# A nanobody interface on UPF0122 protein BHW43_09035

The nanobody covered a largely helical surface of UPF0122 protein BHW43_09035 from Phascolarctobacterium. Here the N-terminal helix exposed phenylalanine and methionine among charged side chains, next to a pair of aromatic residues and an acidic stretch that ran into a loop. All structures and binding effects described here were predicted by computation, not measured.

Target sequence: MSAEEIFAQRMRLGRLFDIYGGLLTAKQKQCLGLYFYDDLSLSEISEELGVSRQAVHDLLKRVEQLLERYEASLKVLSREEELHAKLQQAIDLLETPDEAKKDEAVQMLKELCNEGR

Starting nanobody: EVQLLESGGGEVQPGGSLRLSCAASGFTFSRYYMSWYRQAPGKQREWVSVILRRGTTYYAESVKGRFTISRDNAKNTLYLQMSSLRAEDTAVYYCAKRPPYYFNSDYLYWGQGTLVTVKP

Here is the predicted structure of the unmutated complex.
């Protein structure tokens, strides 16, 4: 896995923690907050929490799997990304001085307003 | 309100070195991951490096070992030390502010860029 892919995965898990963190236990939130928000290493988290490095590693792995399970079922991040992409497409169309593109953007926005039957 | 101002670009011979700077304002610099991207003529903008809030770094494979990203949170400044420069490093280099938590790459704020030319 490339360094860019590793960084992208870190960003994804941080986003999932922002979305679903309220569903985690206090200990899980504390550990992930130290990892994602404070950028602490496993060793630094181990010292802060008074547990072994392996316990920190195992906790992070279990919570990562839990967060991905929440997202697989609830799709909050996926829907936010989809909505943003469609809004950006409409913005790009409207920034072009073309009446056909203006009409296309309006139709796209009307369809977004009607999604979610 | 967010401003990113790159400097330090110029012409250099192959094997030479340059240090790029990015002065940041309009946001709490220390709270954000900061990154460098570059765009060669006729090519898509590509990621070069990122530095996290506490100094952890990641590098594109093409620059690893030759470039060093750093930050000075007290001066709100991001740096890129480039060494062993090659012709393929010729590009406009951009400083970018990345939201660490909520957004994909489409939400990056970009500076205006600084041109680095490595003469063949």
């Amino acid at each position: 896995m490339s360094a860019e892919e590793i960084f992208a995965q870190r960003m994804r898990l941080g986003r999932l923690f922002d979305i679903y963190g309220g569903l985690l236990t206090a200990k899980q939130k504390q550990c992930l907050g130290l990892y994602f928000y404070d950028d602490l290493s496993l060793s630094e988290i181990s010292e802060e929490l008074g547990v072994s490095r392996q316990a920190v590693h195992d906790l992070l792995k279990r919570v990562e799997q839990l967060l991905e399970r929440y997202e697989a079922s609830l799709k909050v991040l996926s829907r936010e990304e989809e909505l943003h992409a469609k809004l950006q497409q409409a913005i790009d169309l409207l920034e072009t001085p073309d009446e056909a593109k203006k009409d296309e953007a309006v139709q796209m926005l009307k369809e977004l307003c009607n999604e979610g039957r | 309100e967010v401003q990113l101002l790159e400097s330090g670009g110029g012409e250099v011979q192959p094997g030479g070195s340059l240090r790029l700077s990015c002065a940041a304002s309009g946001f709490t610099f220390s709270r954000y991951y900061m990154s460098w991207y570059r765009q060669a003529p006729g090519k898509q903008r590509e990621w070069v490096s990122v530095i996290l809030r506490r100094g952890t770094t990641y590098y594109a494979e093409s620059v690893k070992g030759r470039f060093t990203i750093s930050r000075d949170n007290a001066k709100n400044t991001l740096y890129l030390q480039m060494s062993s420069l090659r012709a393929e490093d010729t590009a406009v280099y951009y400083c970018a502010k990345r939201p660490p938590y909520y957004f994909n790459s489409d939400y990056l704020y970009w500076g205006q860029g600084t041109l680095v030319t490595v003469k063949p």

Residues were numbered sequentially along each chain, without an antibody numbering scheme. Each design was made from the running best, initially the starting nanobody, and compared with it.

## CDR1, CDR2 and the CDR3 tyrosines

Once Y to E at position 33 was introduced in CDR1, the predicted interaction weakened sharply, and the mutation was discarded. The tyrosine had rested against target F7 and M11 and formed a hydrogen bond to target D39. The variant could not be placed reliably on the target, but glutamate plausibly cost the aromatic packing while bringing a negative charge close to an aspartate.

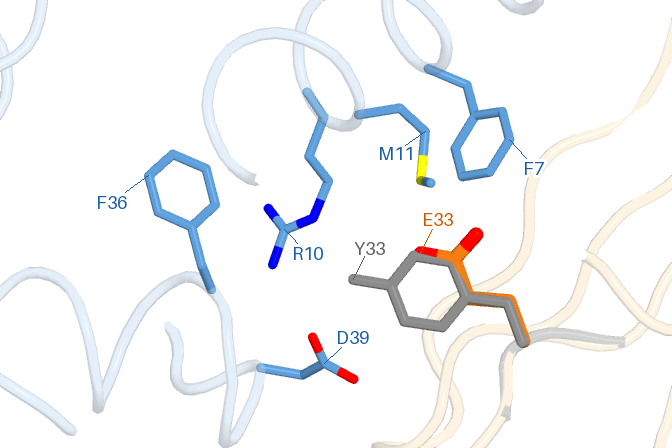
Y to E at position 33, overlaid on the earlier pose, with the old side chain gray, the new one orange and target F7, R10, M11, F36 and D39 blue. Throughout, dashed lines are the polar contacts of just the one model drawn; only those that persist from model to model count as bonds in the text.

The variant with Y to M at position 58 and Y to W at position 101 was predicted to bind more weakly than the running best and was set aside. Binder Y58, in CDR2, had contacted target F7, while Y101, in CDR3, had lain against target F36 and Y37. No dependable binding geometry emerged. Either removing one ring or enlarging the other could have disturbed these aromatic contacts.

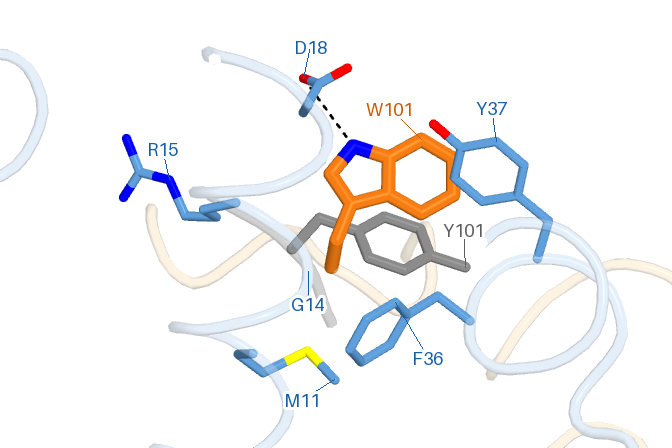
Y to W at position 101, with target M11, G14, R15, D18, F36 and Y37.

The next design tested L to E at position 52 in CDR2; it was modelled as a far looser binder and was dropped. Leucine had fitted against target F7, R10 and D39. Although glutamate might in principle have paired with the arginine, the variant's placement was uncertain. A carboxylate between a phenyl ring and an aspartate was probably too costly.

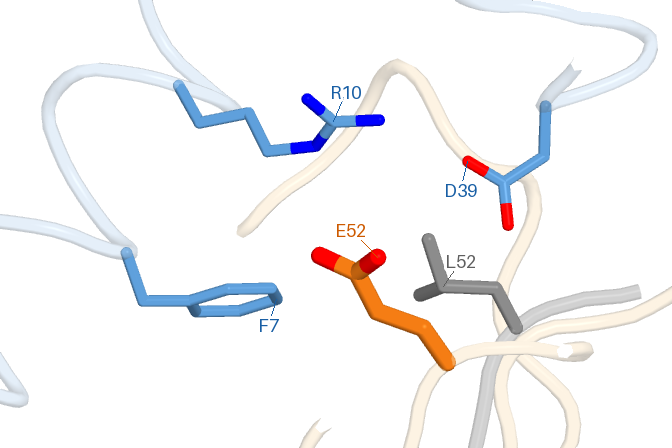
L to E at position 52, with target F7, R10 and D39.

With V to I at position 50 and Y to S at position 107, the computed interaction weakened, and neither mutation was kept. Binder V50, in CDR2, had touched target F7, and Y107, in CDR3, had both packed against and hydrogen-bonded to target H84. Isoleucine may have crowded the phenylalanine, or serine may have fallen short of the histidine, but the modelled complex was too uncertain to decide.

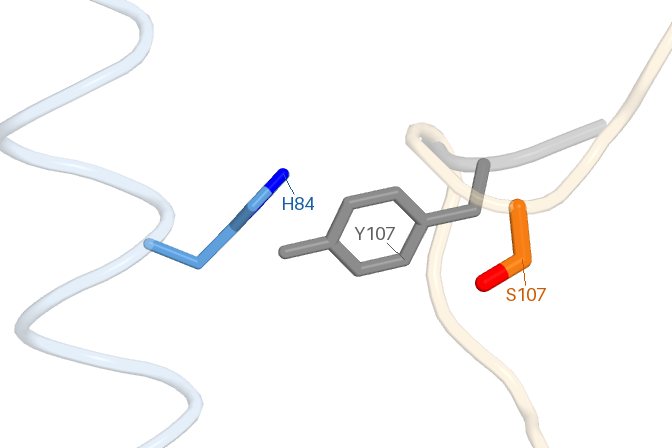
Y to S at position 107, overlaid on the earlier pose, with target H84.

The variant combining R to N at position 54 with Y to T at position 101 was a weaker predicted binder and was rejected. In CDR2, R54 had lain along target D38, D39 and L40 and formed a salt bridge with target E44. Asparagine removed that charge, while threonine removed the ring that met target F36 and Y37. The variant had no well-defined placement, and the two losses could not be separated.

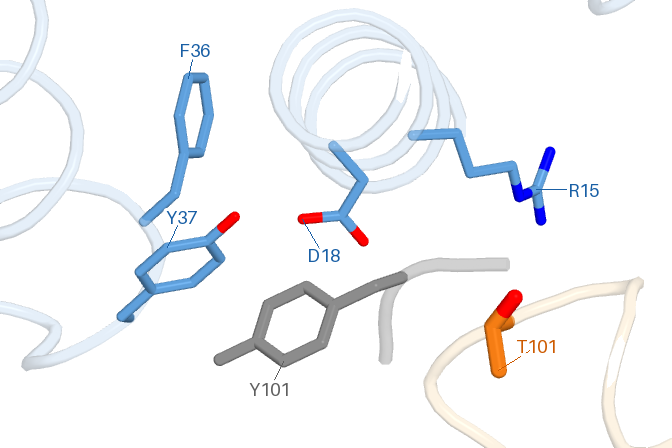
Y to T at position 101, overlaid on the earlier pose, with target R15, D18, F36 and Y37.

Evaluated alone, Y to R at position 101 gave a binder predicted to be about as tight as the running best, which stayed in place. Arginine retained the contact with target Y37 and exchanged target F36 for D18. Its long chain and flat, positively charged end may have offered a reasonable substitute for the ring beside an acidic neighbour.

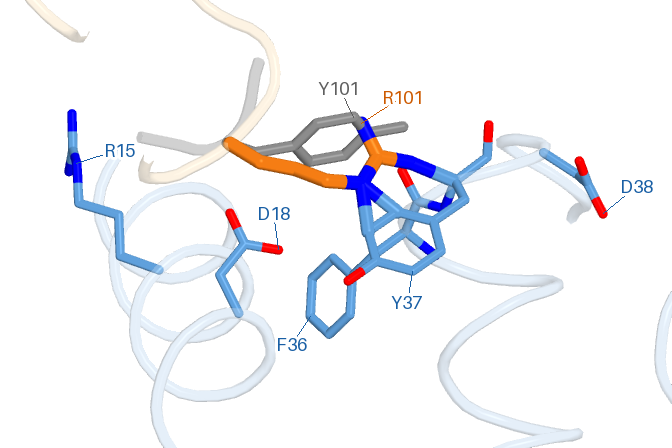
Y to R at position 101, with target R15, D18, F36, Y37 and D38.

## The interface margin and the CDR3 loop

Once Y to I at position 59 was introduced, the predicted interaction strengthened, and this design became the running best. Both side chains at this CDR2 position only grazed target A3, so the local contacts did not explain the gain. Elsewhere, binder R53 acquired packing against target D39, suggesting a small adjustment of the loop.

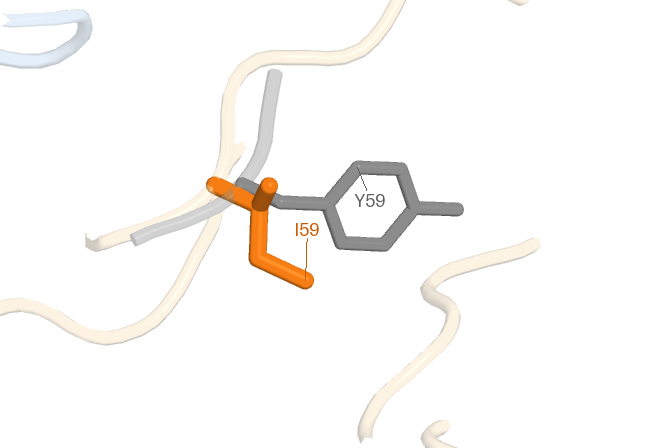
Y to I at position 59, with no target residue near enough to be drawn.

The variant with R to Q at position 98 and P to E at position 100 was a stronger predicted binder, and both CDR3 mutations were carried forward. Glutamine preserved the arginine's contact with target F7. Proline had brushed target M11, whereas glutamate found no consistent partner. Binder Y101 gained contact with target M11, and binder R54 lost contact with target L40. Reducing positive charge may have helped, since R98 had been near target R15 in the starting nanobody, but removing proline could equally have let the loop settle differently.

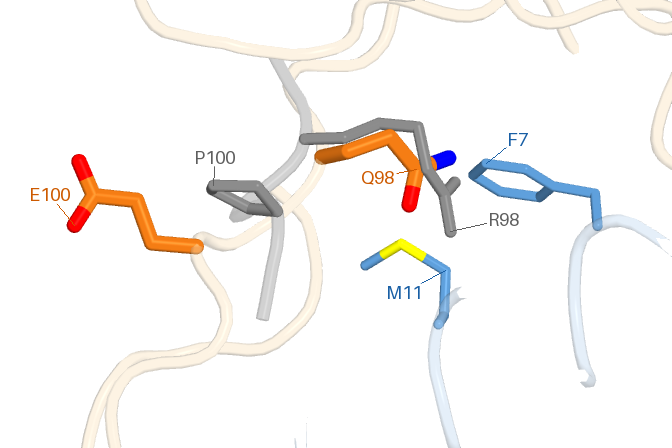
R to Q at position 98 and P to E at position 100, with target F7 and M11.

Next came Y to N at position 102 with Y to G at position 107, which produced a tighter modelled binder and a new running best. Position 102 only skimmed target D18 before and after. Binder Y107 had by then lost its steady contact with target H84, and glycine made none. Both rings appeared dispensable, although direct contacts did not account for the improvement.

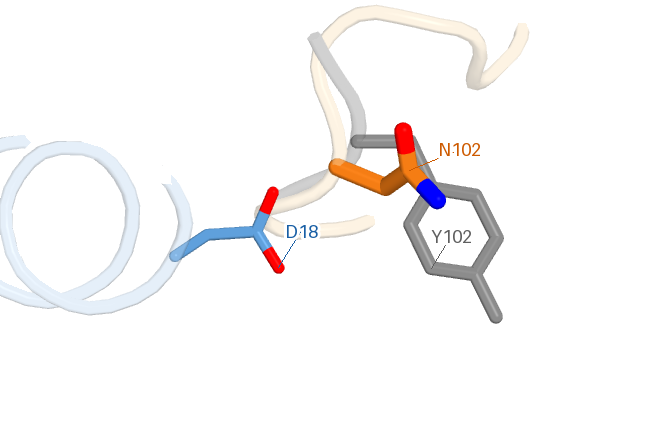
Y to N at position 102, with target D18.

After Q to Y at position 98 was introduced, the predicted interaction weakened, so glutamine was retained. Tyrosine reached target M11 as well as F7, and binder F103 gained contacts with target G14, R15 and F36. However, binder Y101 lost its hydrogen bond to target R10 and its packing against M11, while framework W47 separated from target A3. The added ring seemed to displace interactions more valuable than those it created.

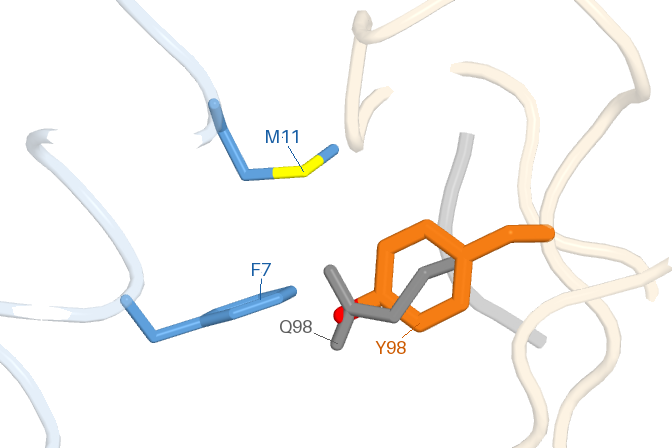
Q to Y at position 98, with target F7 and M11.

The variant with Y to E at position 101 was predicted to be a much weaker binder and was discarded. In the running best, this tyrosine hydrogen-bonded to target R10 and nestled among target M11, G14, R15, F36 and Y37. Glutamate maintained none of these contacts. Binder F103 moved against target M11, G14 and R15, and binder L52 lost target F7. Given the earlier tolerance of arginine, the site probably suited a large, flat-ended side chain better than a shorter acid.

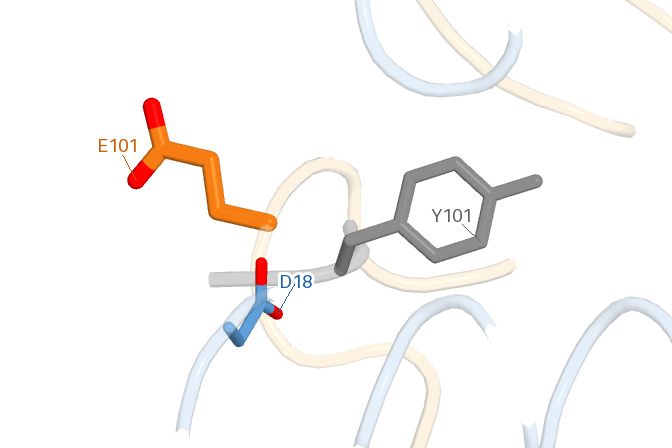
Y to E at position 101, with the earlier binder overlaid on the new pose and target D18 shown.

Pairing N to Y at position 102 with F to Y at position 103 gave a looser computed binder, which was not adopted. The restored Y102 packed against target D18, but position 103 lost its contact with target E80, and binder Y101 again lost its hydrogen bond to target R10. Extra bulk nearby may have shifted Y101, though neither mutation could be blamed individually.

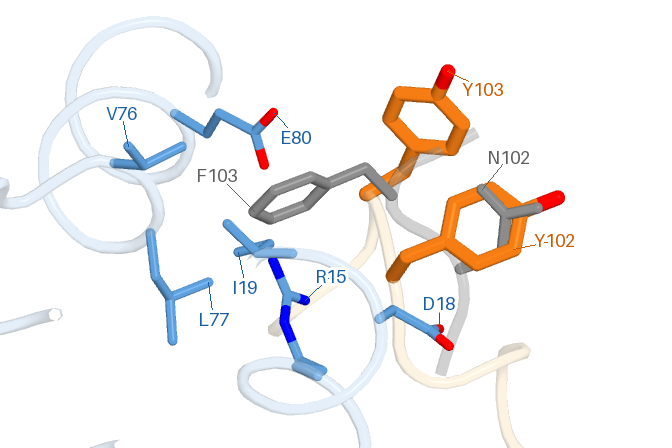
N to Y at position 102 and F to Y at position 103, with target R15, D18, I19, V76, L77 and E80.

## Around target F7 and the acidic stretch

Once L to M at position 52 was introduced, the predicted interaction persisted essentially unaltered, and the running best kept leucine. Leucine had contacted target F7 and R10, whereas methionine contacted target R10 and D39. A flexible, nonpolar side chain could apparently trade one neighbour for another where glutamate had not been tolerated.

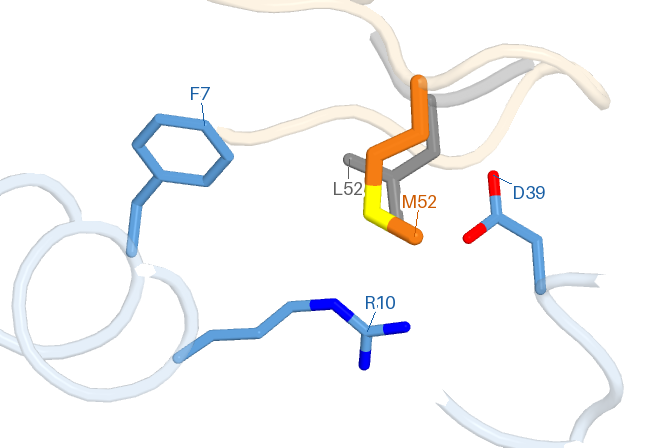
L to M at position 52, with target F7, R10 and D39.

The variant with V to N at position 50 and F to L at position 103 was about equal to the running best in predicted binding and did not replace it. Asparagine still met target F7, while leucine kept target E80 and added I19. Unless opposing effects cancelled, position 50 accepted a compact polar residue and position 103 did not require a ring.

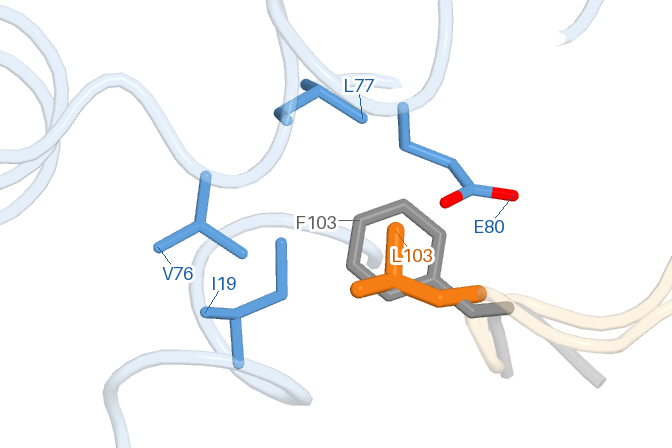
F to L at position 103, with target I19, V76, L77 and E80.

Tested by itself, V to L at position 50 yielded a far looser predicted binder and was rejected. Valine had sat against target F7, but no reliable complex was obtained with leucine. Together with the isoleucine and asparagine designs, this suggested a confined space in which size mattered more than hydrophobicity.

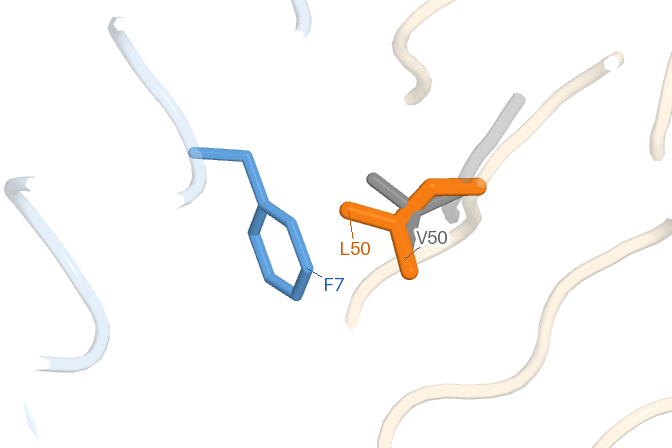
V to L at position 50, with target F7.

With L to V at position 52 and Y to H at position 101, the modelled interaction weakened greatly, and both mutations were dropped. Valine touched target D39 in place of F7 and R10. Histidine kept target G14 and Y37 and added D18, but lost M11, R15, F36 and the hydrogen bond to R10. Both smaller side chains seemed to lack reach, although their shares of the loss remained unknown.

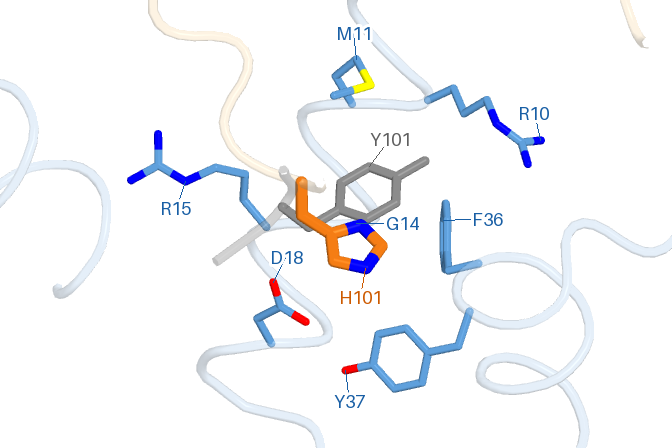
Y to H at position 101, with target R10, M11, G14, R15, D18, F36 and Y37.

The variant with R to Y at position 54 was predicted to bind about as well as the running best, so arginine stayed. Tyrosine gave up the salt bridge to target E44 and the contact with L40, lying instead against target D38 and D39. Packing against target D39 was also gained by binder L52 and lost by binder R53. The new contacts may have offset the missing charge pair.

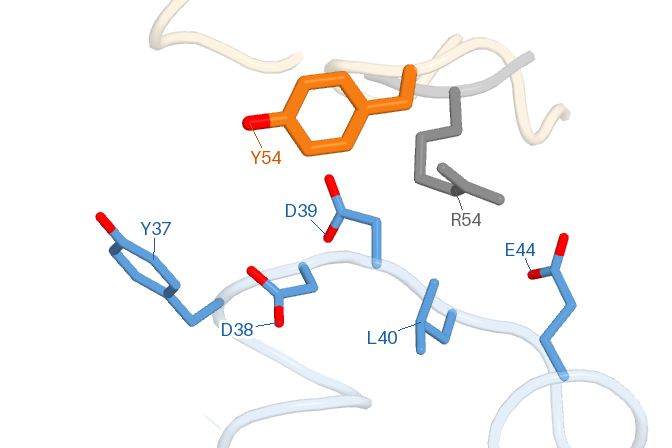
R to Y at position 54, with target Y37, D38, D39, L40 and E44.

## The interface as a whole

The best design overall carried Y to I at position 59, R to Q at position 98, P to E at position 100, Y to N at position 102 and Y to G at position 107. It was predicted to bind far better than the starting nanobody, with moderate confidence in the modelled interface.

Final nanobody: EVQLLESGGGEVQPGGSLRLSCAASGFTFSRYYMSWYRQAPGKQREWVSVILRRGTTYIAESVKGRFTISRDNAKNTLYLQMSSLRAEDTAVYYCAKQPEYNFNSDGLYWGQGTLVTVKP

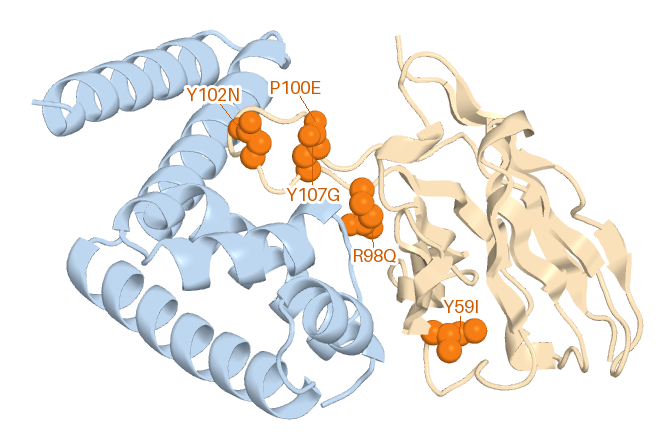
The final complex, with the target pale blue, the binder pale orange and side chains that differ from the start as orange spheres.

The predictions favored a binder that surrounded target F7 with uncharged side chains: Y33, a compact residue at position 50, leucine or methionine at 52, Y58, and glutamine in preference to tyrosine at 98. Binder W47 covered target A3 and E4. Binder R53, which was never varied, formed a salt bridge with target D39 and hydrogen bonds to the backbone of target F36 and Y37, while position 54 accepted arginine or tyrosine. In CDR3, Y101 bridged the target's N-terminal helix and aromatic pair, with a nonpolar residue at 103 beside target E80. Only arginine matched Y101, and it was tested in the starting nanobody alone.

The predicted gains came from mutations mostly at the margins of this core. The predictions disfavored acidic residues at binder positions 33, 52 and 101, leucine at 50, the combined shortening of 52 and 101, and added CDR3 bulk that cost Y101 its hydrogen bond to target R10.